A binder for this site on the rhamnosyl O-methyltransferase of Mycobacterium bovis has a mixed surface to cover. Aromatic rings and leucines lie among charged side chains, amides and exposed backbone, so shielding the greasy parts from water risks burying polar groups without a partner.

The target sequence is: EEYHKWYYGNLVWTKTTYMGINCWKSVSDMWNYQEILSELQPSLVIEFGTRYGGSAVYFANIMRQIGQPFKVLTVDNSHKALDPRARREPDVLFVESSSTDPAIAEQIQRLKNEYPGKIFAILDSDHSMNHVLAEMKLLRPLLSAGDYLVVEDSNINGHPVLPGFGPGPYEAIEAYEDEFPNDYKHDAERENKFGWTSAPNGFLIRN

The starting design is a 79-residue minibinder: QNFTPNDQLSSDDDWLKADILFSLKYIQTTPSPFAWKKQVNQPVLDLADEVDHPEAREQLKEEVRRVRREVERDERRAQ

Modelled complex:
């Protein structure tokens, strides 16, 4: 917890890059993600929250090395911050839209038809409980048994950073599981592997 | 310091404001060496530049400068 508060309070996560592109994520979480991708072998990676595009490029490079057919979909309500180098990535579909727009669910279904297989999904677009809960519900009919979901930024609102922020992703996970208690198994081994994460309770395996 | 109320900020600006203020409070309250505290100024200013709301952005940048002056003052007192 002391290292977590140091990392976050010093804004270390704002200084991390991938291939020279800003990538606002914890490096230990990124390591977990590449291990998950290697084990899961997904055909579709879905990211809500693009920002600079560094993580989308990261997912594409990992999947390309794995070597099966794949697509990365990354959705953000604004491409203002999107790095031109990320835009040139051929295996990433960059969509400027709200992540809760029903059209996004339709686009994901089309991609599932083109890229059958397992799905890795990650949520890091909005920090309000209601928006994250809506994203989880949008994905509910689209994810199948064995698919992987990461809910990032569940460390805010006192878990353990930004105390008093107000209900956020952690509370969205709680609200979702109150309504749908059997949808996910928590991947405690990955969550605890490095002693801290920006996604507490957020490493989820679809049942 | 009076900051633009959260209900006038986008969700992204609200989160960025929270991050900036958390970082500044961490800098002010941690027993780290002054040289290290002074080095964190630029990342916090860079983060403030991401705030879209122009009044909120300038208020947050001024707060970063205020905390920098405080650290410099505390350093002089310790010498």
């Amino acid at each position: 917890e002391e290292y977590h508060k140091w990392y976050y309070g010093n804004l270390v996560w704002t200084k991390t890059t991938y291939m020279g592109i800003n990538c606002w994520k914890s490096v230990s979480d990124m390591w977990n993600y590449q291990e998950i991708l290697s084990e899961l072998q997904p055909s579709l990676v879905i990211e809500f929250g693009t920002r600079y595009g560094g993580s989308a490029v990261y997912f594409a490079n990992i999947m390309r090395q794995i070597g099966q057919p794949f697509k990365v979909l990354t959705v953000d309500n604004s491409h203002k911050a999107l790095d031109p180098r990320a835009r040139r990535e051929p295996d990433v579909l960059f969509v400027e839209s709200s992540s809760t727009d029903p059209a996004i669910a339709e686009q994901i279904q089309r991609l599932k038809n083109e890229y059958p297989g397992k799905i890795f999904a990650i949520l890091d677009s909005d920090h309000s409980m209601n928006h994250v809960l809506a994203e989880m519900k949008l994905l509910r009919p689209l994810l199948s048994a064995g698919d992987y979901l990461v809910v990032e930024d569940s460390n805010i609102n006192g878990h353990p950073v930004l105390p008093g922020f107000g209900p956020g992703p952690y509370e969205a996970i709680e609200a979702y599981e109150d309504e749908f208690p059997n949808d996910y198994k928590h991947d405690a081994e990955r969550e605890n592997k490095f002693g801290w994460t920006s996604a507490p309770n957020g490493f989820l395996i679809r049942n | 310091q009076n900051f633009t109320p959260n209900d006038q900020l986008s969700s992204d600006d609200d989160w960025l404001k929270a991050d900036i203020l958390f970082s500044l409070k961490y800098i002010q309250t941690t027993p780290s060496p002054f040289a290290w505290k002074k080095q964190v100024n630029q990342p916090v200013l860079d983060l403030a530049d991401e705030v879209d709301h122009p009044e909120a952005r300038e208020q947050l940048k001024e707060e970063v400068r205020r905390v920098r002056r405080e650290v410099e003052r505390d350093e002089r007192r310790a010498q």

All structures and binding effects here come from computation, not experiment. The binder meets the target mainly through its first two helices, and each variant is compared with the template, meaning the best design so far.

Q: What does A18->F do in the binder's first helix?

A: It is predicted to weaken binding severely. The alanine methyl rests against target L162 and F165, whereas the phenylalanine variant cannot be placed on the target with confidence. The ring probably needs more room than this loop allows.

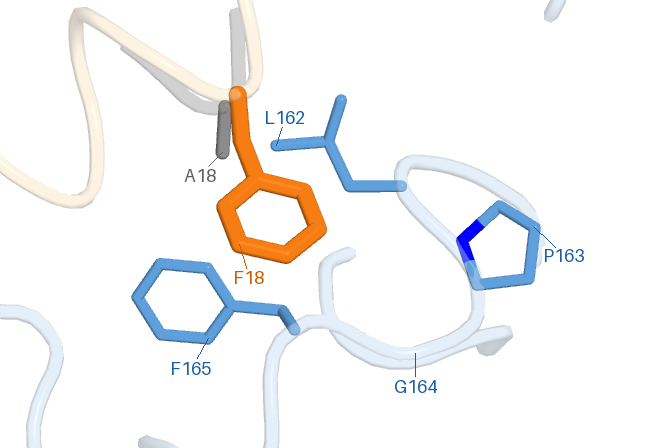
Binder A18->F, with the old side chain in gray, the new one in orange, and target L162, P163, G164 and F165 in blue. Only one of the repeated predictions is pictured each time, with dashes for its possible hydrogen bonds; the text goes by what most predictions agree on, which may be fewer bonds.

Q: How does D52->E, in a binder loop, compare with the starting design?

A: The modelled interface deteriorates. Aspartate forms a salt bridge with target K80, but glutamate only grazes that lysine, and binder V40 and P43 lose their contacts too. Since the charge is unchanged, the extra methylene presumably upsets the geometry.

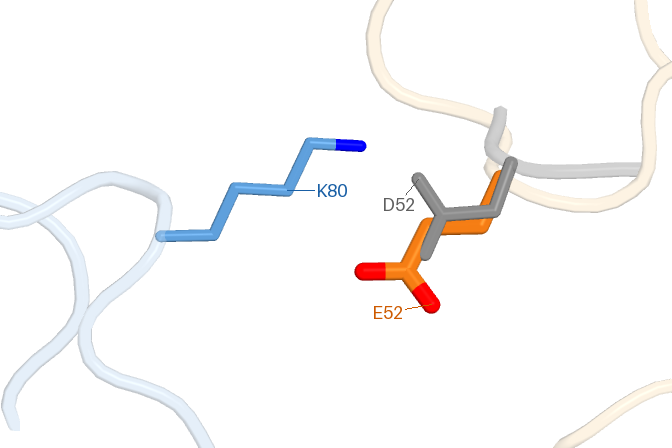
Binder D52->E beside target K80.

Q: What about F22->Y/W36->Q/P43->N, spanning the first and second helices?

A: Together they are predicted to strengthen binding, and this variant becomes the template. Binder Y22 keeps the old ring's contacts with target Y8, G9, V161, L162 and P163. Position 36 trades packing against target W6 for a hydrogen bond to target N10. The new N43 still lies against target L11 and K15 and adds a hydrogen bond to the N10 backbone, which proline cannot offer.

Nearby, binder D46 gains a salt bridge to target K15, and binder L47 reaches target T14. Amides seem to suit this polar patch, but no single mutation can take the credit.

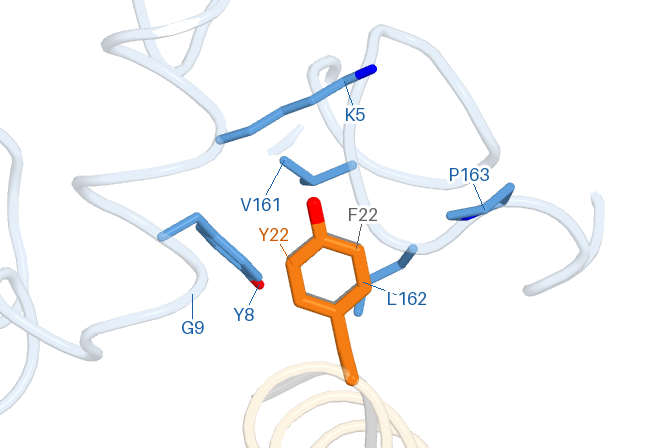
Binder F22->Y among target K5, Y8, G9, V161, L162 and P163.

Q: How does A18->L/Y22->D/Q36->L fare in the same two helices?

A: The combination is predicted to be very damaging. Binder L18 touches target F165 but no longer L162, D22 retains only L162 of the ring's partners, and L36 cannot hydrogen-bond to target N10. Binder N43 also loses its bond to that residue's backbone, and new hydrogen bonds elsewhere do not compensate. A carboxylate in a largely nonpolar recess is a plausible culprit, though the three effects cannot be separated.

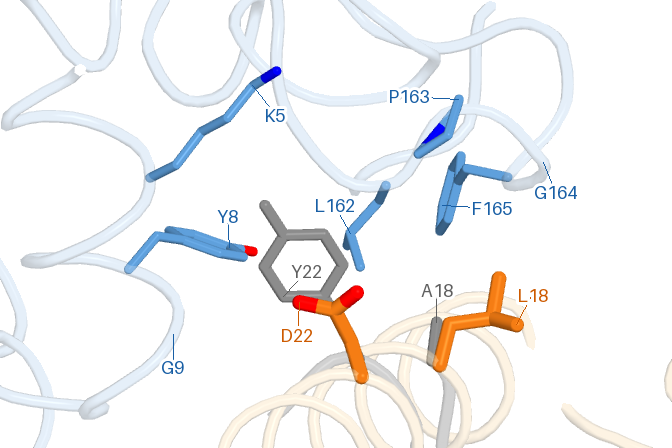
Binder Y22->D/A18->L with target Y8, G9, L162, P163 and F165.

Q: What follows from S32->Q, in the loop between those helices?

A: The modelled interface improves, and the mutation is carried forward. Serine has no lasting contact with the target, while glutamine hydrogen-bonds to target N10, probably thanks to its longer reach. The gain comes even though binder N43 lets go of the N10 backbone.

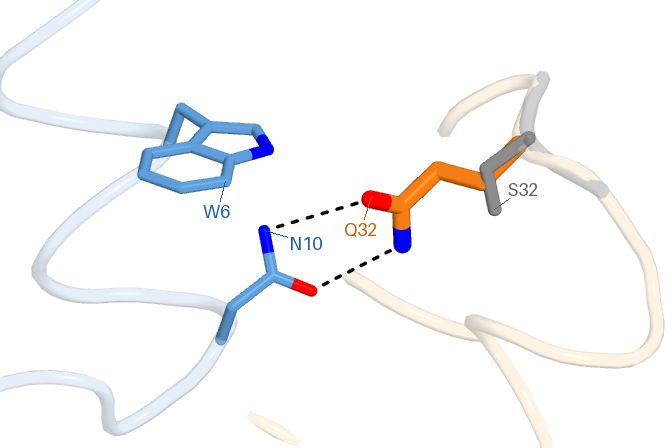
Binder S32->Q near target W6 and N10.

Q: What is the effect of W15->F in the first helix?

A: Binding is predicted to weaken. Tryptophan spans target W13, W24, H127 and F165. Phenylalanine keeps most of these and picks up target I156 and L162, but loses W24. The larger indole appears better able to bridge this aromatic cluster.

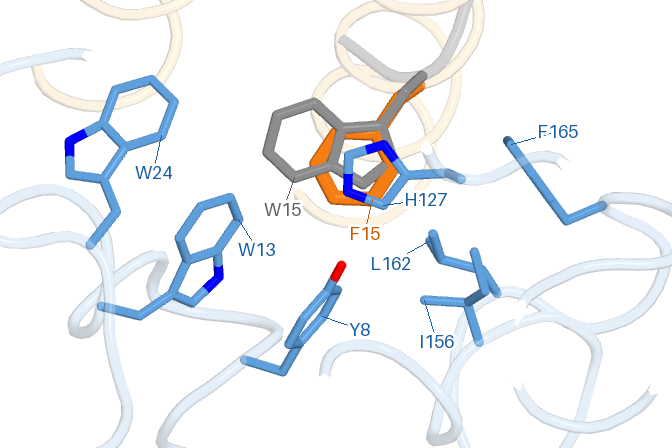
Binder W15->F amid target W13, W24, H127, I156, L162 and F165.

Q: And Y22->I, two turns along that helix?

A: This mutation is predicted to be damaging. Tyrosine touches both the target helix at Y8 and G9 and the target loop from V161 to P163, while isoleucine reaches only L162. Binder D19 also stops packing against target Y8, although binder N43 regains its hydrogen bond. Hydrophobicity alone seems a poor substitute for a long, flat ring.

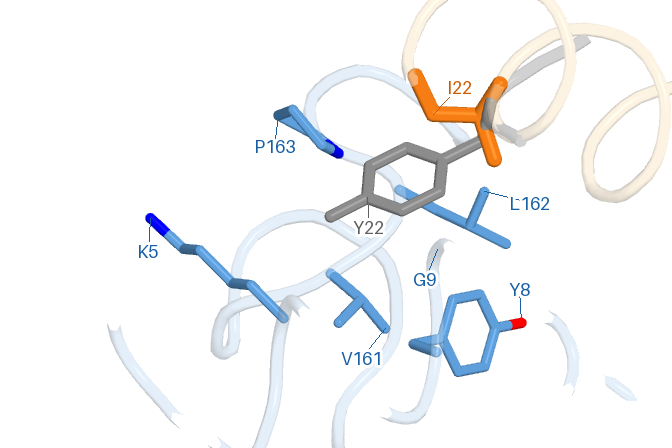
Binder Y22->I with target Y8, G9, V161, L162 and P163.

Q: How does W15->L, an aliphatic replacement in the first helix, turn out?

A: The modelled interface deteriorates. Leucine holds on to target H127 and F165 but misses W13 and W24. The salt bridge from binder D12 to target R51 disappears too, as does the contact of binder Y22 with target P163. Leucine probably leaves the cluster underfilled.

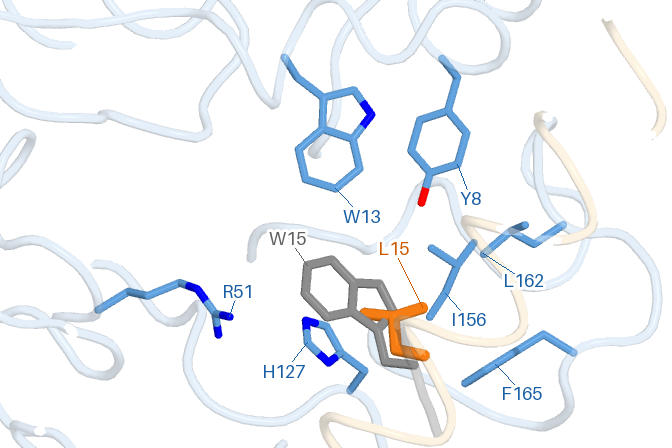
Binder W15->L with target W13, R51, H127 and F165.

Q: What happens with Y26->D, farther along the first helix?

A: It is predicted to be tolerated, with no clear change, so the template stays. Tyrosine lies across target K5, W6, G9 and N10, whereas aspartate merely brushes the last two. Binder Q32 loses its hydrogen bond to N10 as binder N43 regains one to its backbone. The contacts do not explain why shedding so much packing costs so little.

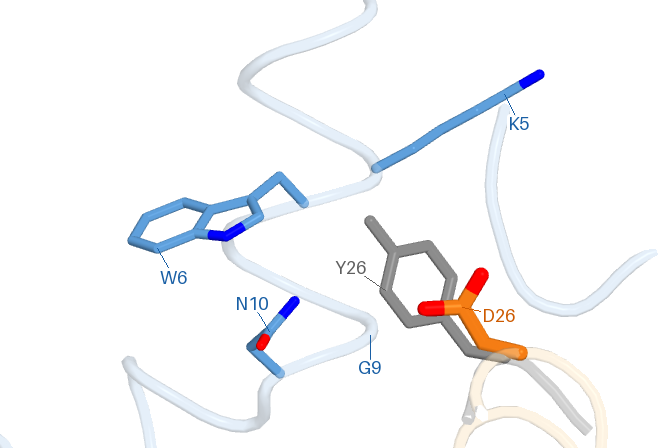
Binder Y26->D opposite target K5, W6, G9 and N10.

Q: What does E50->W do in the second helix?

A: It is predicted to weaken binding. Glutamate leans on target W24, hydrogen-bonds to target Y52 and pairs with target R51. Tryptophan preserves the first two interactions and adds packing against target Y52, K80 and A81, but forfeits the salt bridge, while binder A18 slips off target L162. The added surface apparently cannot repay those losses.

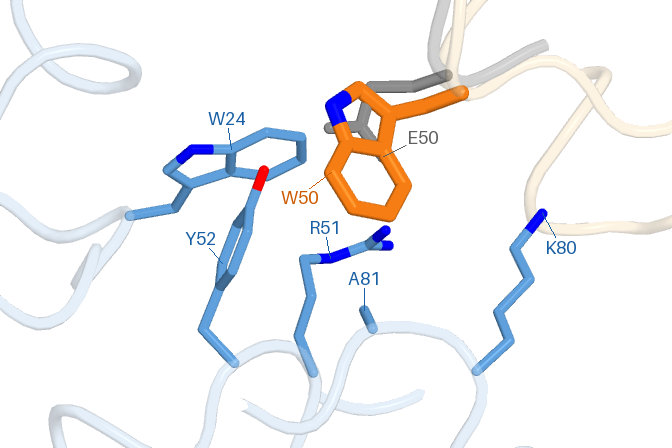
Binder E50->W among target W24, R51, Y52, K80 and A81.

Q: How about E50->Y at the same spot?

A: The modelled interface again deteriorates. Tyrosine sits against target W24 and Y52 without either of glutamate's polar links, and binder D52 loses its salt bridge to target K80. Both aromatic replacements give up the pairing with target R51, suggesting that the negative charge matters.

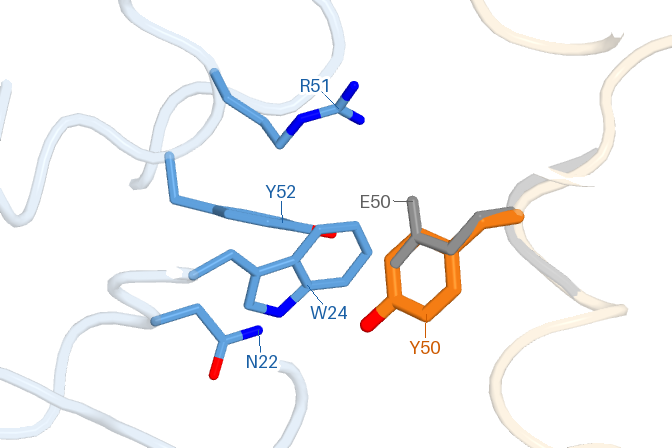
Binder E50->Y with target N22, W24, R51 and Y52.

Q: Where does V40->A, in the second helix, leave the design?

A: It is predicted to be advantageous and joins the template. Alanine touches target N10 just as valine does, so the differences lie with its neighbours. Binder Q36 now meets target W6, binder N43 recovers its bond to the N10 backbone, and binder D46 settles against target K15. A smaller side chain may let the helix seat more closely.

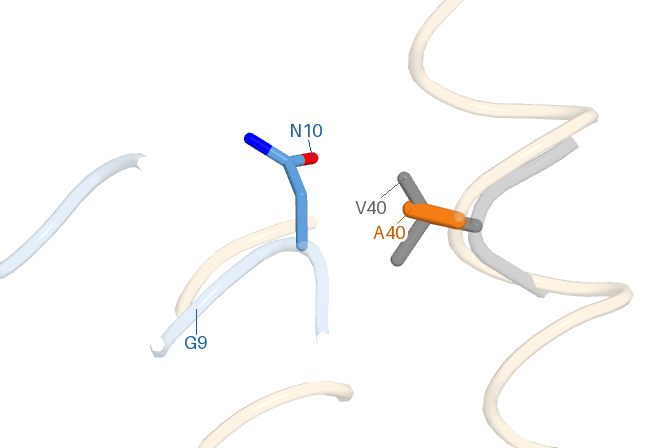
Binder V40->A next to target G9 and N10.

Q: With A40 in place, what does W15->L do in the first helix?

A: Binding is still predicted to weaken. Leucine contacts target H127, I156 and F165, but again loses W13 and W24. Binder S11 and D14 gain contacts with H127, while packing against target W6 and K15 is lost elsewhere. Every replacement tried here loses target W24, which points to the value of tryptophan's reach.

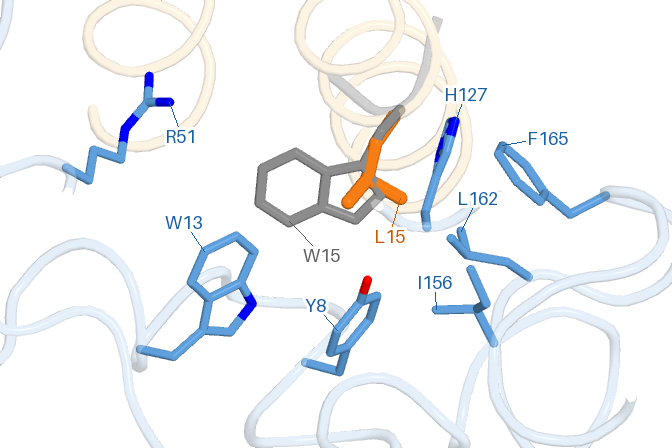
Binder W15->L beside target W13, H127, I156 and F165.

Q: What comes of V44->A in the second helix?

A: The modelled interface improves slightly, and the mutation is kept. Valine presses against target L11, whereas alanine hardly reaches it and binder N43 takes up contact with that leucine. Trimming the branch may make room for this neighbour, and alanine generally favors helices, though either explanation is tentative.

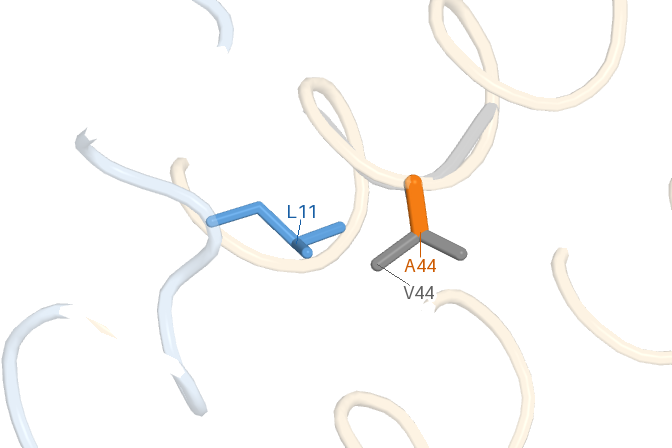
Binder V44->A facing target L11.

Q: How does S23->A fare in the first helix?

A: Predicted binding is essentially unchanged, and the template keeps its serine. Alanine retains the contact with target L11 but drops the hydrogen bond to the backbone of target G9. That bond may do little more than repay the cost of taking a hydroxyl out of water.

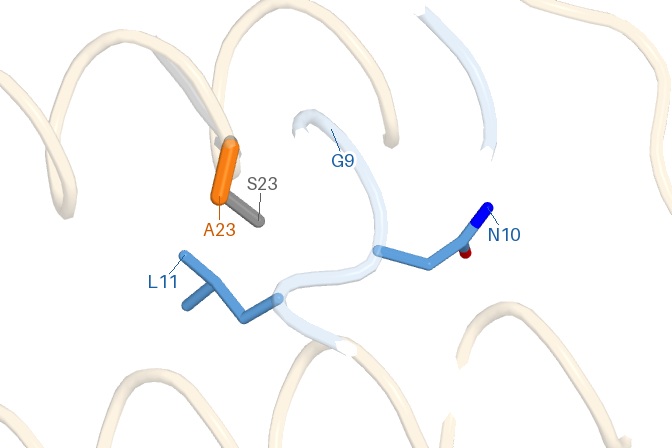
Binder S23->A near target G9, N10 and L11.

The best design overall carries F22->Y/S32->Q/W36->Q/V40->A/P43->N/V44->A. Its interface is modelled with confidence and is predicted to be far better than the starting one.

Its sequence is: QNFTPNDQLSSDDDWLKADILYSLKYIQTTPQPFAQKKQANQNALDLADEVDHPEAREQLKEEVRRVRREVERDERRAQ

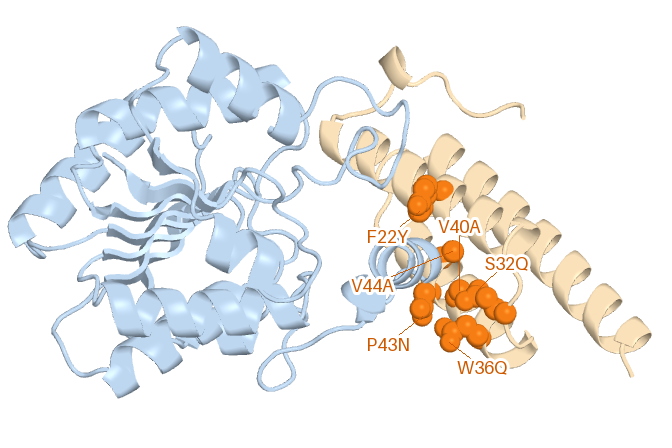
The whole final complex, with the target in pale blue, the binder in pale orange and the side chains that differ from the start as orange spheres.

For this target, the predictions favor a first helix with two aromatic anchors: tryptophan at 15 for the target's W13, W24, H127 and F165, and a ring such as tyrosine at 22 to span target Y8 and the loop around L162. Between them, position 18 does best as alanine. Positions 23 and 26 appear more forgiving, on the evidence of one substitution each.

Around target N10 and L11, the favored pattern is glutamine at 32 and small residues at 40 and, less decisively, 44. Amides at 36 and 43 fit that pattern, though their support comes from combined mutations. Glutamate at 50 and aspartate at 52 are the preferred partners for target R51 and K80. The predictions argue against bulk at 18, smaller side chains at 15, losing the ring at 22, aromatics at 50 and a longer acid at 52.